Engineer: A leucine amid valines marks the site where this nanobody meets EutN, a bacterial ethanolamine utilization protein.

The target is: MYLAKVVGNVVSTSKDERLVGFKLLLTCRLDDQEKPVDNPEVCVDTVGAGTGEVVIVTKGSSARFAADREHAPIDATIVGIVDTVEMDD

The starting binder, our first template, is: QWQLVESGGGLVQAGGSLRLSCTASGFTVSLNVMGWYRQTAGNEREWVAFIAQDGSTLYADSVKGRFTISRDNAKNTVYLQMNSLKPEDTAVYYCATHYVDYLGIEEYWGQGTPVTVSS

Co-folded model of the target and the binder:
């Protein structure tokens, strides 16, 4: 699991039924200083995250298990939202 | 059919400025996350800046405060204003968006526009 920042929504250009009904978000991973690092990644959103939010991401078989999807072409899932106001208090 | 065309690259001296443009056709830039990436010889492409559908922006730490991403929705065009350029900003700059299709997660890129910053 790792922290990431939601950049925005990703468009599906295909009628692949495995993707129908999923919200797809582009994310950038955050380092331990909460600075965006690495190239972005597309995630399935299971928690209703929005642009600019800090989220918790899981990958691989854990991501497919969390999203309840065995055969989807996506290997990363947003499983939580972090409230950054708590970090300032 | 989607197309991205970058322009505005060139040779500039350190401390100078350039403005890159990326005009899209086949899709609407304000309905997609748009971004700029750059690539130096022998290295992977690295992200530089994104602009989200709602106009929110995100920058790589190396360019924050010097580069500004923006868009003109009427012209279906995304810009990268590059100020206070350094020799390490020398790269080929690519406009890009991300999408998902039947084959999986894909990136759609322009042809790239080279930028050379001389000392």
């Amino acid at each position: 699991m790792y922290l990431a920042k939601v950049v925005g929504n990703v468009v599906s250009t295909s009628k692949d039924e495995r993707l129908v009904g999923f919200k797809l978000l582009l994310t950038c991973r955050l380092d331990d200083q909460e600075k965006p690092v690495d190239n972005p990644e597309v995630c399935v959103d299971t928690v209703g995250a929005g642009t600019g939010e800090v989220v918790i991401v899981t990958k691989g078989s854990s991501a497919r298990f969390a999203a309840d999807r065995e055969h989807a072409p996506i290997d990363a899932t947003i499983v939580g939202i972090v409230d950054t106001v708590e970090m300032d208090d | 059919q989607w197309q991205l065309v970058e322009s505005g690259g060139g040779l500039v001296q350190a401390g100078g400025s350039l403005r890159l443009s990326c005009t899209a056709s086949g899709f609407t830039v304000s309905l997609n996350v748009m971004g700029w990436y750059r690539q130096t010889a022998g290295n992977e492409r690295e992200w530089v800046a994104f602009i989200a559908q709602d106009g929110s922006t995100l920058y790589a730490d190396s360019v924050k405060g010097r580069f500004t991403i923006s868009r003109d929705n009427a012209k279906n065009t995304v810009y990268l204003q590059m100020n206070s350029l350094k020799p390490e900003d020398t790269a080929v700059y690519y406009c890009a968006t991300h999408y998902v299709d039947y084959l999986g997660i894909e990136e759609y890129w322009g042809q790239g526009t080279p930028v050379t910053v001389s000392s």

Analyst: Every structure and binding outcome here is a computer prediction, not a measurement. Numbering runs sequentially along each chain, without an antibody scheme.

Engineer: Suppose the binder has tyrosine in place of His98, which rests on target Leu26 from CDR3. Does it become a poorer binder?

Analyst: Yes, a far poorer one in the prediction, with no reliable pose. The larger ring may not fit there.

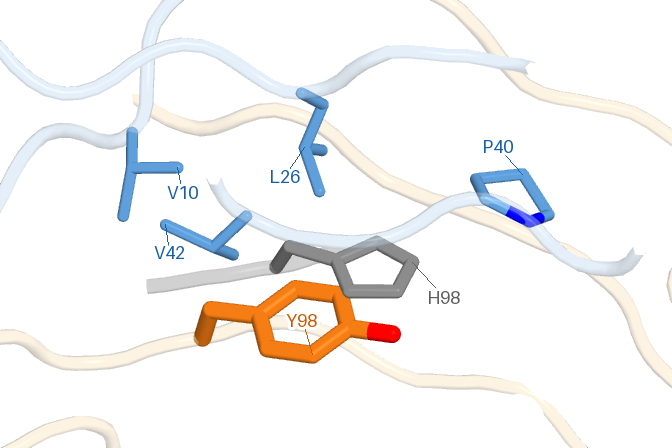
Tyrosine (orange) in place of His98 (gray), with target Leu26, Pro40 and Val42 in blue. Dashes in these pictures mark polar contacts in a single prediction; the text counts only contacts that most of the models share.

Engineer: Take isoleucine in place of Asp54, which touches target Thr51, and phenylalanine in place of Tyr99, which touches target Thr13. Claim: this beats the template. Agree?

Analyst: Disagree; predicted binding is much worse. Without a dependable structure, I can't blame either change alone.

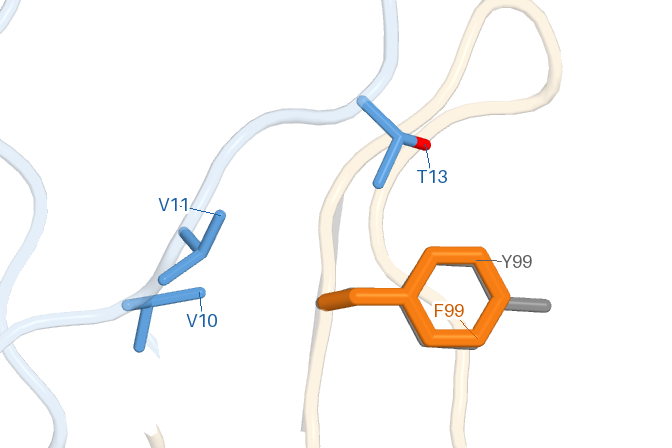
Phenylalanine in place of Tyr99, near target Val10, Val11 and Thr13.

Engineer: Val33 in CDR1 covers target Val7, Gly8 and Leu26. With asparagine in its place, and isoleucine in place of Tyr99 beside target Thr13, does binding strengthen?

Analyst: No, it is expected to weaken sharply, and the pose is uncertain. A polar amide probably suits that greasy patch badly, though its effect isn't isolated.

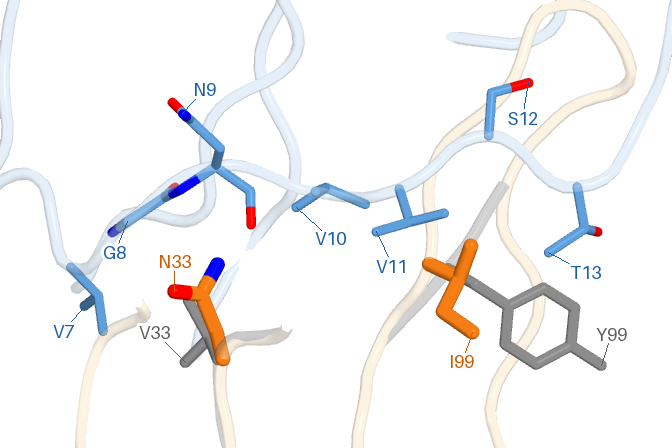
Asparagine in place of Val33 and isoleucine in place of Tyr99, overlaid on the template's pose along target Val7 to Thr13.

Engineer: Next come valine in place of Leu31, which grazes target Val11, and histidine in place of Gln53, which hydrogen-bonds to target Asn9's backbone. Keep or drop?

Analyst: Drop them; computed binding suffers. No clear pose emerges, but losing that hydrogen bond could contribute.

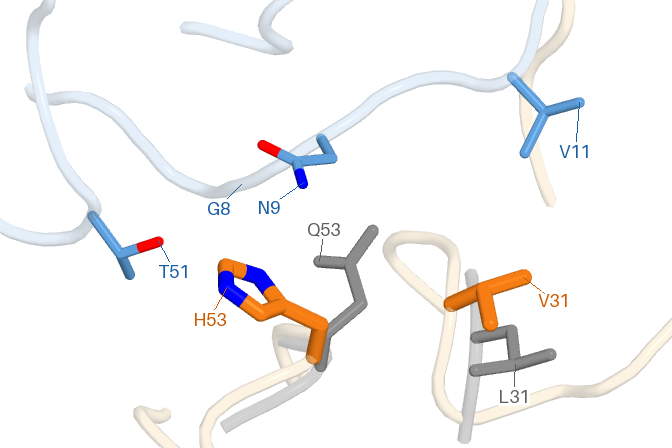
Valine in place of Leu31 and histidine in place of Gln53, near target Asn9 and Val11.

Engineer: Consider leucine in place of His98, on target Leu26, with serine in place of Asp101, which skims target Thr13, Ser14 and Leu19. Does that raise, lower or preserve binding?

Analyst: It lowers predicted binding greatly, leaving no trustworthy pose. Losing histidine is a plausible cause, although the serine may share the blame.

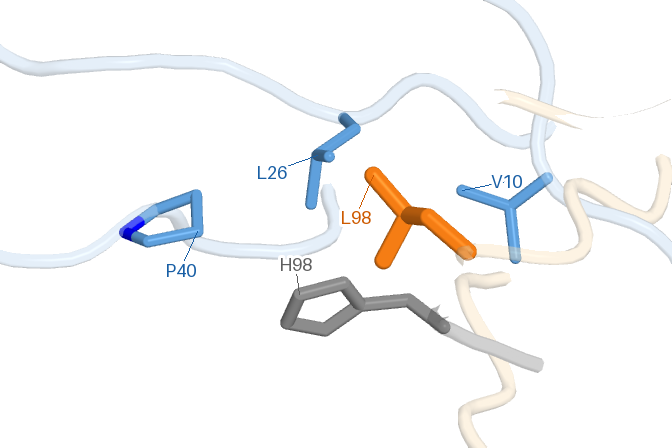
Leucine in place of His98, overlaid on the template's pose near target Val10, Leu26 and Pro40.

Engineer: Is binding better with just asparagine in place of Gln53, the partner of target Asn9?

Analyst: No, it's modelled as worse, with no settled pose. Asparagine keeps the amide but is one carbon shorter, so it may not reach the target's backbone.

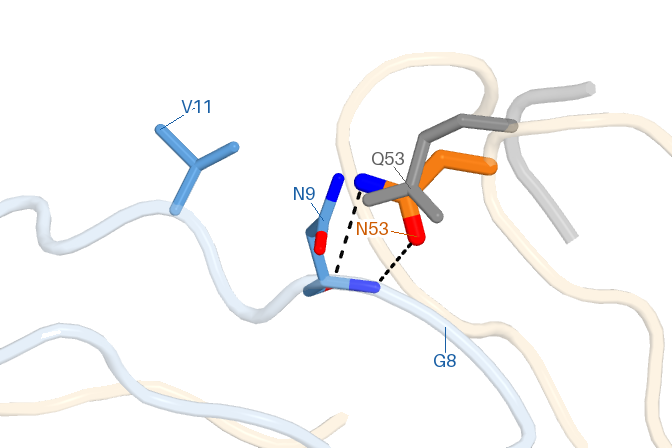
Asparagine in place of Gln53, near target Gly8, Asn9 and Val11.

Engineer: Suppose we have glutamate in place of Leu31, at the edge of target Val11, and alanine in place of Tyr99, against target Thr13. A poorer binder?

Analyst: No, a better one by prediction, and it becomes the template. Glu31 still grazes target Val11, while Ala99 brushes target Val10, Val11 and Thr13. Less bulk might let CDR3 settle against that stretch, but the contacts don't establish which change helps.

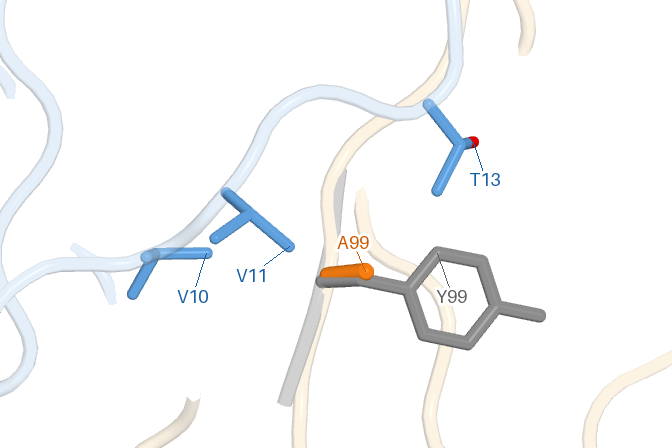
Alanine in place of Tyr99, near target Val10, Val11 and Thr13.

Engineer: Claim: isoleucine in place of His98, over target Leu26, improves on this template. Agree?

Analyst: Disagree; it is predicted to bind far worse. Ile98 still meets Leu26, but binder Trp47 loses its hydrogen bond to target Asp38's backbone. Since tyrosine and the leucine variant also fare badly, histidine's compact, polar ring seems to matter.

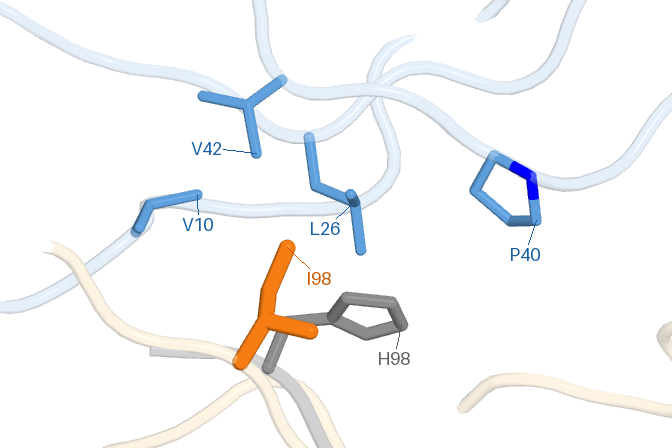
Isoleucine in place of His98, near target Leu26, Pro40 and Val42.

Engineer: Ala52 in CDR2 just reaches target Val7 and Thr51. With phenylalanine in its place, does binding get stronger?

Analyst: No, computed binding weakens severely, and no convincing pose remains. The gap probably can't hold a ring.

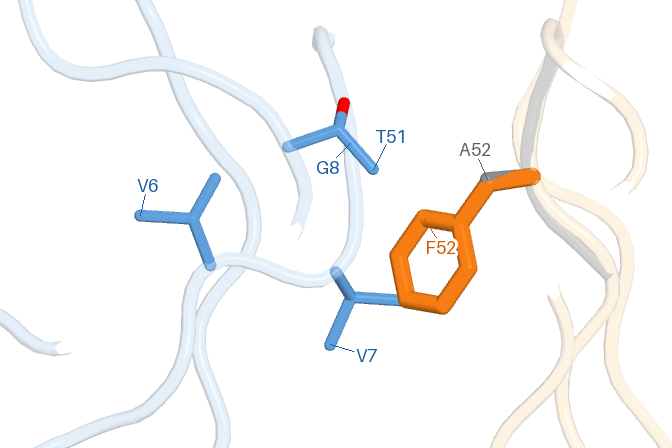
Phenylalanine in place of Ala52, overlaid on the template's pose near target Val7, Gly8 and Thr51.

Engineer: This trial puts tyrosine in place of Leu58, which leans on target Pro36, and threonine in place of Gly104, which has no lasting contact. Keep or drop?

Analyst: Drop it; predicted binding suffers. Tyr58 shifts to target Lys5 and Val7, Thr104 meets target His71, and binder Ile105 gains target Ala72. These contacts may not repay the loss of the Pro36 contact or of glycine's flexibility.

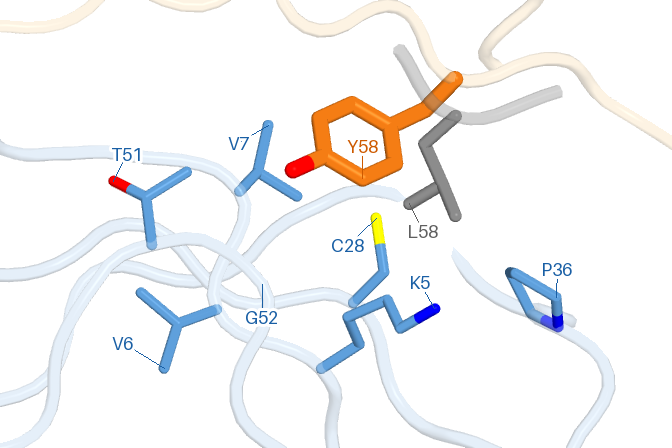
Tyrosine in place of Leu58, near target Lys5, Val7 and Pro36.

Engineer: Binder Val100 hydrogen-bonds through its backbone to target Val11, Ser12 and Thr13, and touches Leu24 and Ile74. Does tryptophan in its place raise, lower or preserve binding?

Analyst: It roughly preserves modelled binding, so valine stays. Trp100 keeps those bonds, adds one to target Val10's backbone and spreads onto target Leu19 and Phe22, but leaves Ile74. Backbone pairing apparently matters more here than side-chain size.

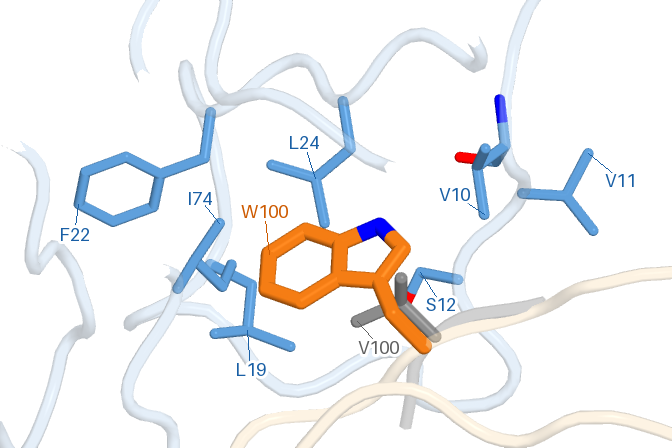
Tryptophan in place of Val100, among target Val10, Leu19, Phe22 and Leu24.

Engineer: Is binding better with threonine in place of Glu107, a CDR3 residue without a regular target partner?

Analyst: Better, yes, as predicted, and this becomes the template. Thr107 has no regular partner either, so contacts don't explain the gain.

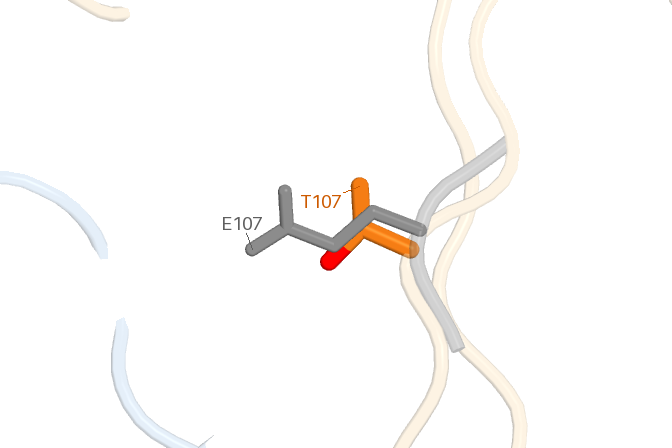
Threonine in place of Glu107, with no target residue near enough to draw.

Engineer: Binder Phe50 lies on target Val7, Cys28 and Pro40, and binder Ile105 on target Val42 and Ile74. Suppose we have aspartate in place of Phe50 and valine in place of Ile105. A poorer binder?

Analyst: Yes, predicted to be much poorer, with no credible pose. Burying a charge on that nonpolar surface is probably costly, and the shorter valine may add to the loss.

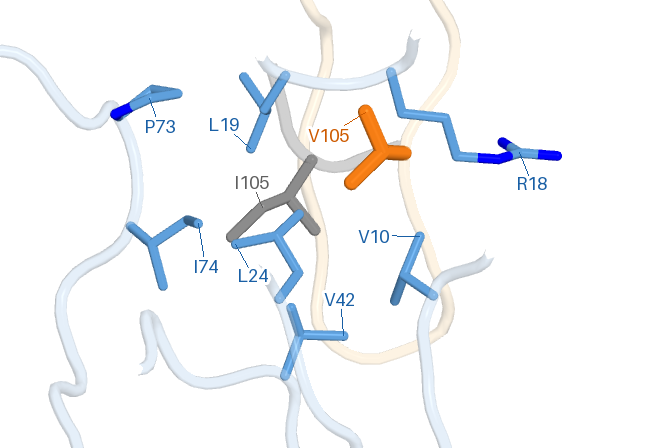
Valine in place of Ile105, near target Val42, Pro73 and Ile74.

Engineer: Take tyrosine in place of Ala52, lightly touching target Val7 and Thr51, and tryptophan in place of Gly104, which lacks a stable contact. Claim: this binds better. Agree?

Analyst: Disagree; computed binding is far worse and the pose unresolved. As with phenylalanine, crowding at position 52 seems likely, though tryptophan could also disturb CDR3.

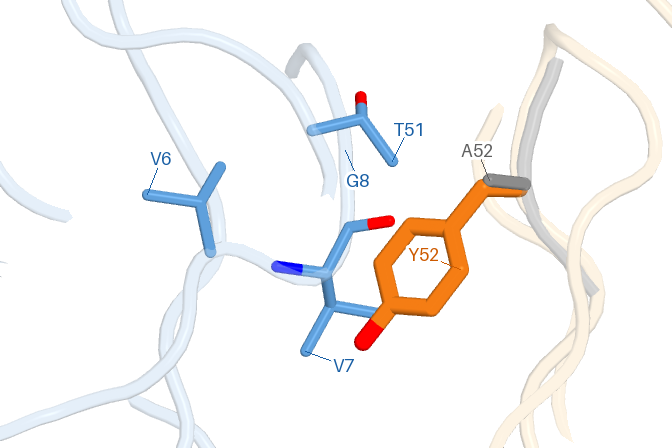
Tyrosine in place of Ala52, overlaid on the template's pose near target Val7, Gly8 and Thr51.

Engineer: Binder Tyr102 makes a backbone hydrogen bond to target Ser14, while binder Leu103 has no consistent contact. With arginine in place of Tyr102 and glycine in place of Leu103, does binding strengthen?

Analyst: No, it is expected to stay about level, so the template stands. Arg102 skims target Ser14, Glu70 and His71, and Gly103 brushes His71. Neither old side chain appears essential.

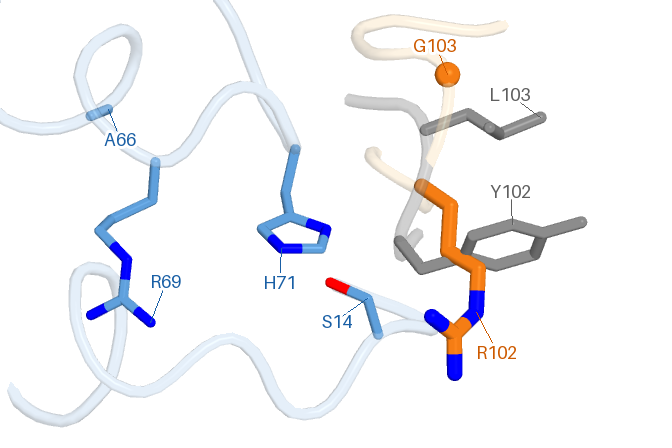
Arginine in place of Tyr102 and glycine in place of Leu103, near target Ser14 and His71.

Engineer: Now take aspartate in place of that unengaged Leu103, and leucine in place of Ile105, on target Val42 and Ile74. Keep or drop?

Analyst: Keep them as the new template; predicted binding improves. Leu105 lies against target Leu26, Glu41 and Val42, while Asp103 stays unengaged. Binder His98 gains target Pro40, binder Tyr102 settles on target Ser14, and binder Val100 trades target Leu19 for Val42. Leucine's shape may seat the loop better, though neither change is tested alone.

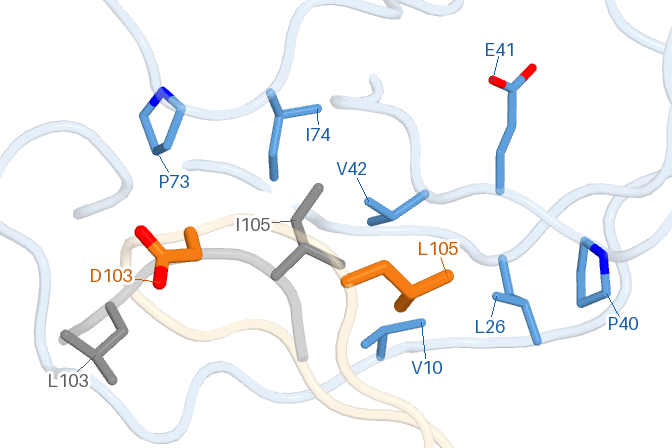
Aspartate in place of Leu103 and leucine in place of Ile105, with target Leu26, Glu41 and Val42.

Engineer: Consider tyrosine in place of Asn32, which grazes target Val11, and alanine in place of Leu105, on target Leu26, Glu41 and Val42. Is binding raised, lowered or preserved?

Analyst: Lowered, in the prediction. Tyr32 presses on Val11, and Ala105 keeps Val42 and bonds backbone to backbone with target Ala72. But it no longer reaches Leu26 or Glu41, and binder His98 loses target Pro40. The lost packing probably outweighs the gains.

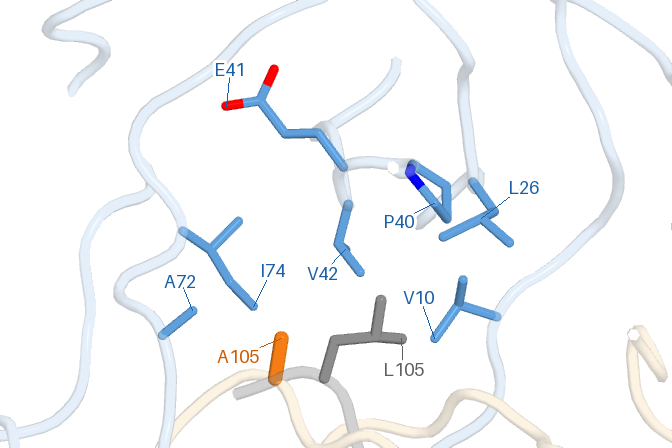
Alanine in place of Leu105, near target Leu26, Val42 and Ala72.

Engineer: Which design comes out best overall?

Analyst: The one carrying Glu31, Ala99, Asp103, Leu105 and Thr107. It is predicted to bind far better than the start, with moderate confidence in its interface.

Its sequence is: QWQLVESGGGLVQAGGSLRLSCTASGFTVSENVMGWYRQTAGNEREWVAFIAQDGSTLYADSVKGRFTISRDNAKNTVYLQMNSLKPEDTAVYYCATHAVDYDGLETYWGQGTPVTVSS

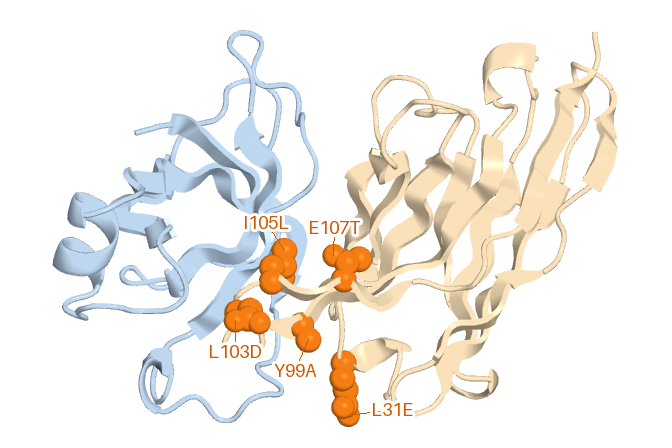
The final complex, target pale blue and binder pale orange, with side chains that differ from the start as orange spheres.

Engineer: What does this target want from a binder?

Analyst: The predictions favor snug cover of the target's Val7, Leu26, Pro40 and Val42: nonpolar binder residues Val33, Phe50 and Leu105, with histidine at 98. They also favor backbone pairing between binder position 100, valine or tryptophan, and target Val11 and Thr13, plus glutamine at 53 to reach target Asn9.

In the modelled framework, Trp47 and Leu58 cover target Pro36, Arg45 and Trp47 hydrogen-bond to target Asn39, and Asp61 forms a salt bridge with target Lys35. Of these, only Leu58 is varied.

The predictions argue against rings at 52, replacing His98 and shortening Gln53. Less certainly, because the changes come paired, they favor a small residue at 99 and disfavor polar residues at 33 or 50 and smaller ones at 105.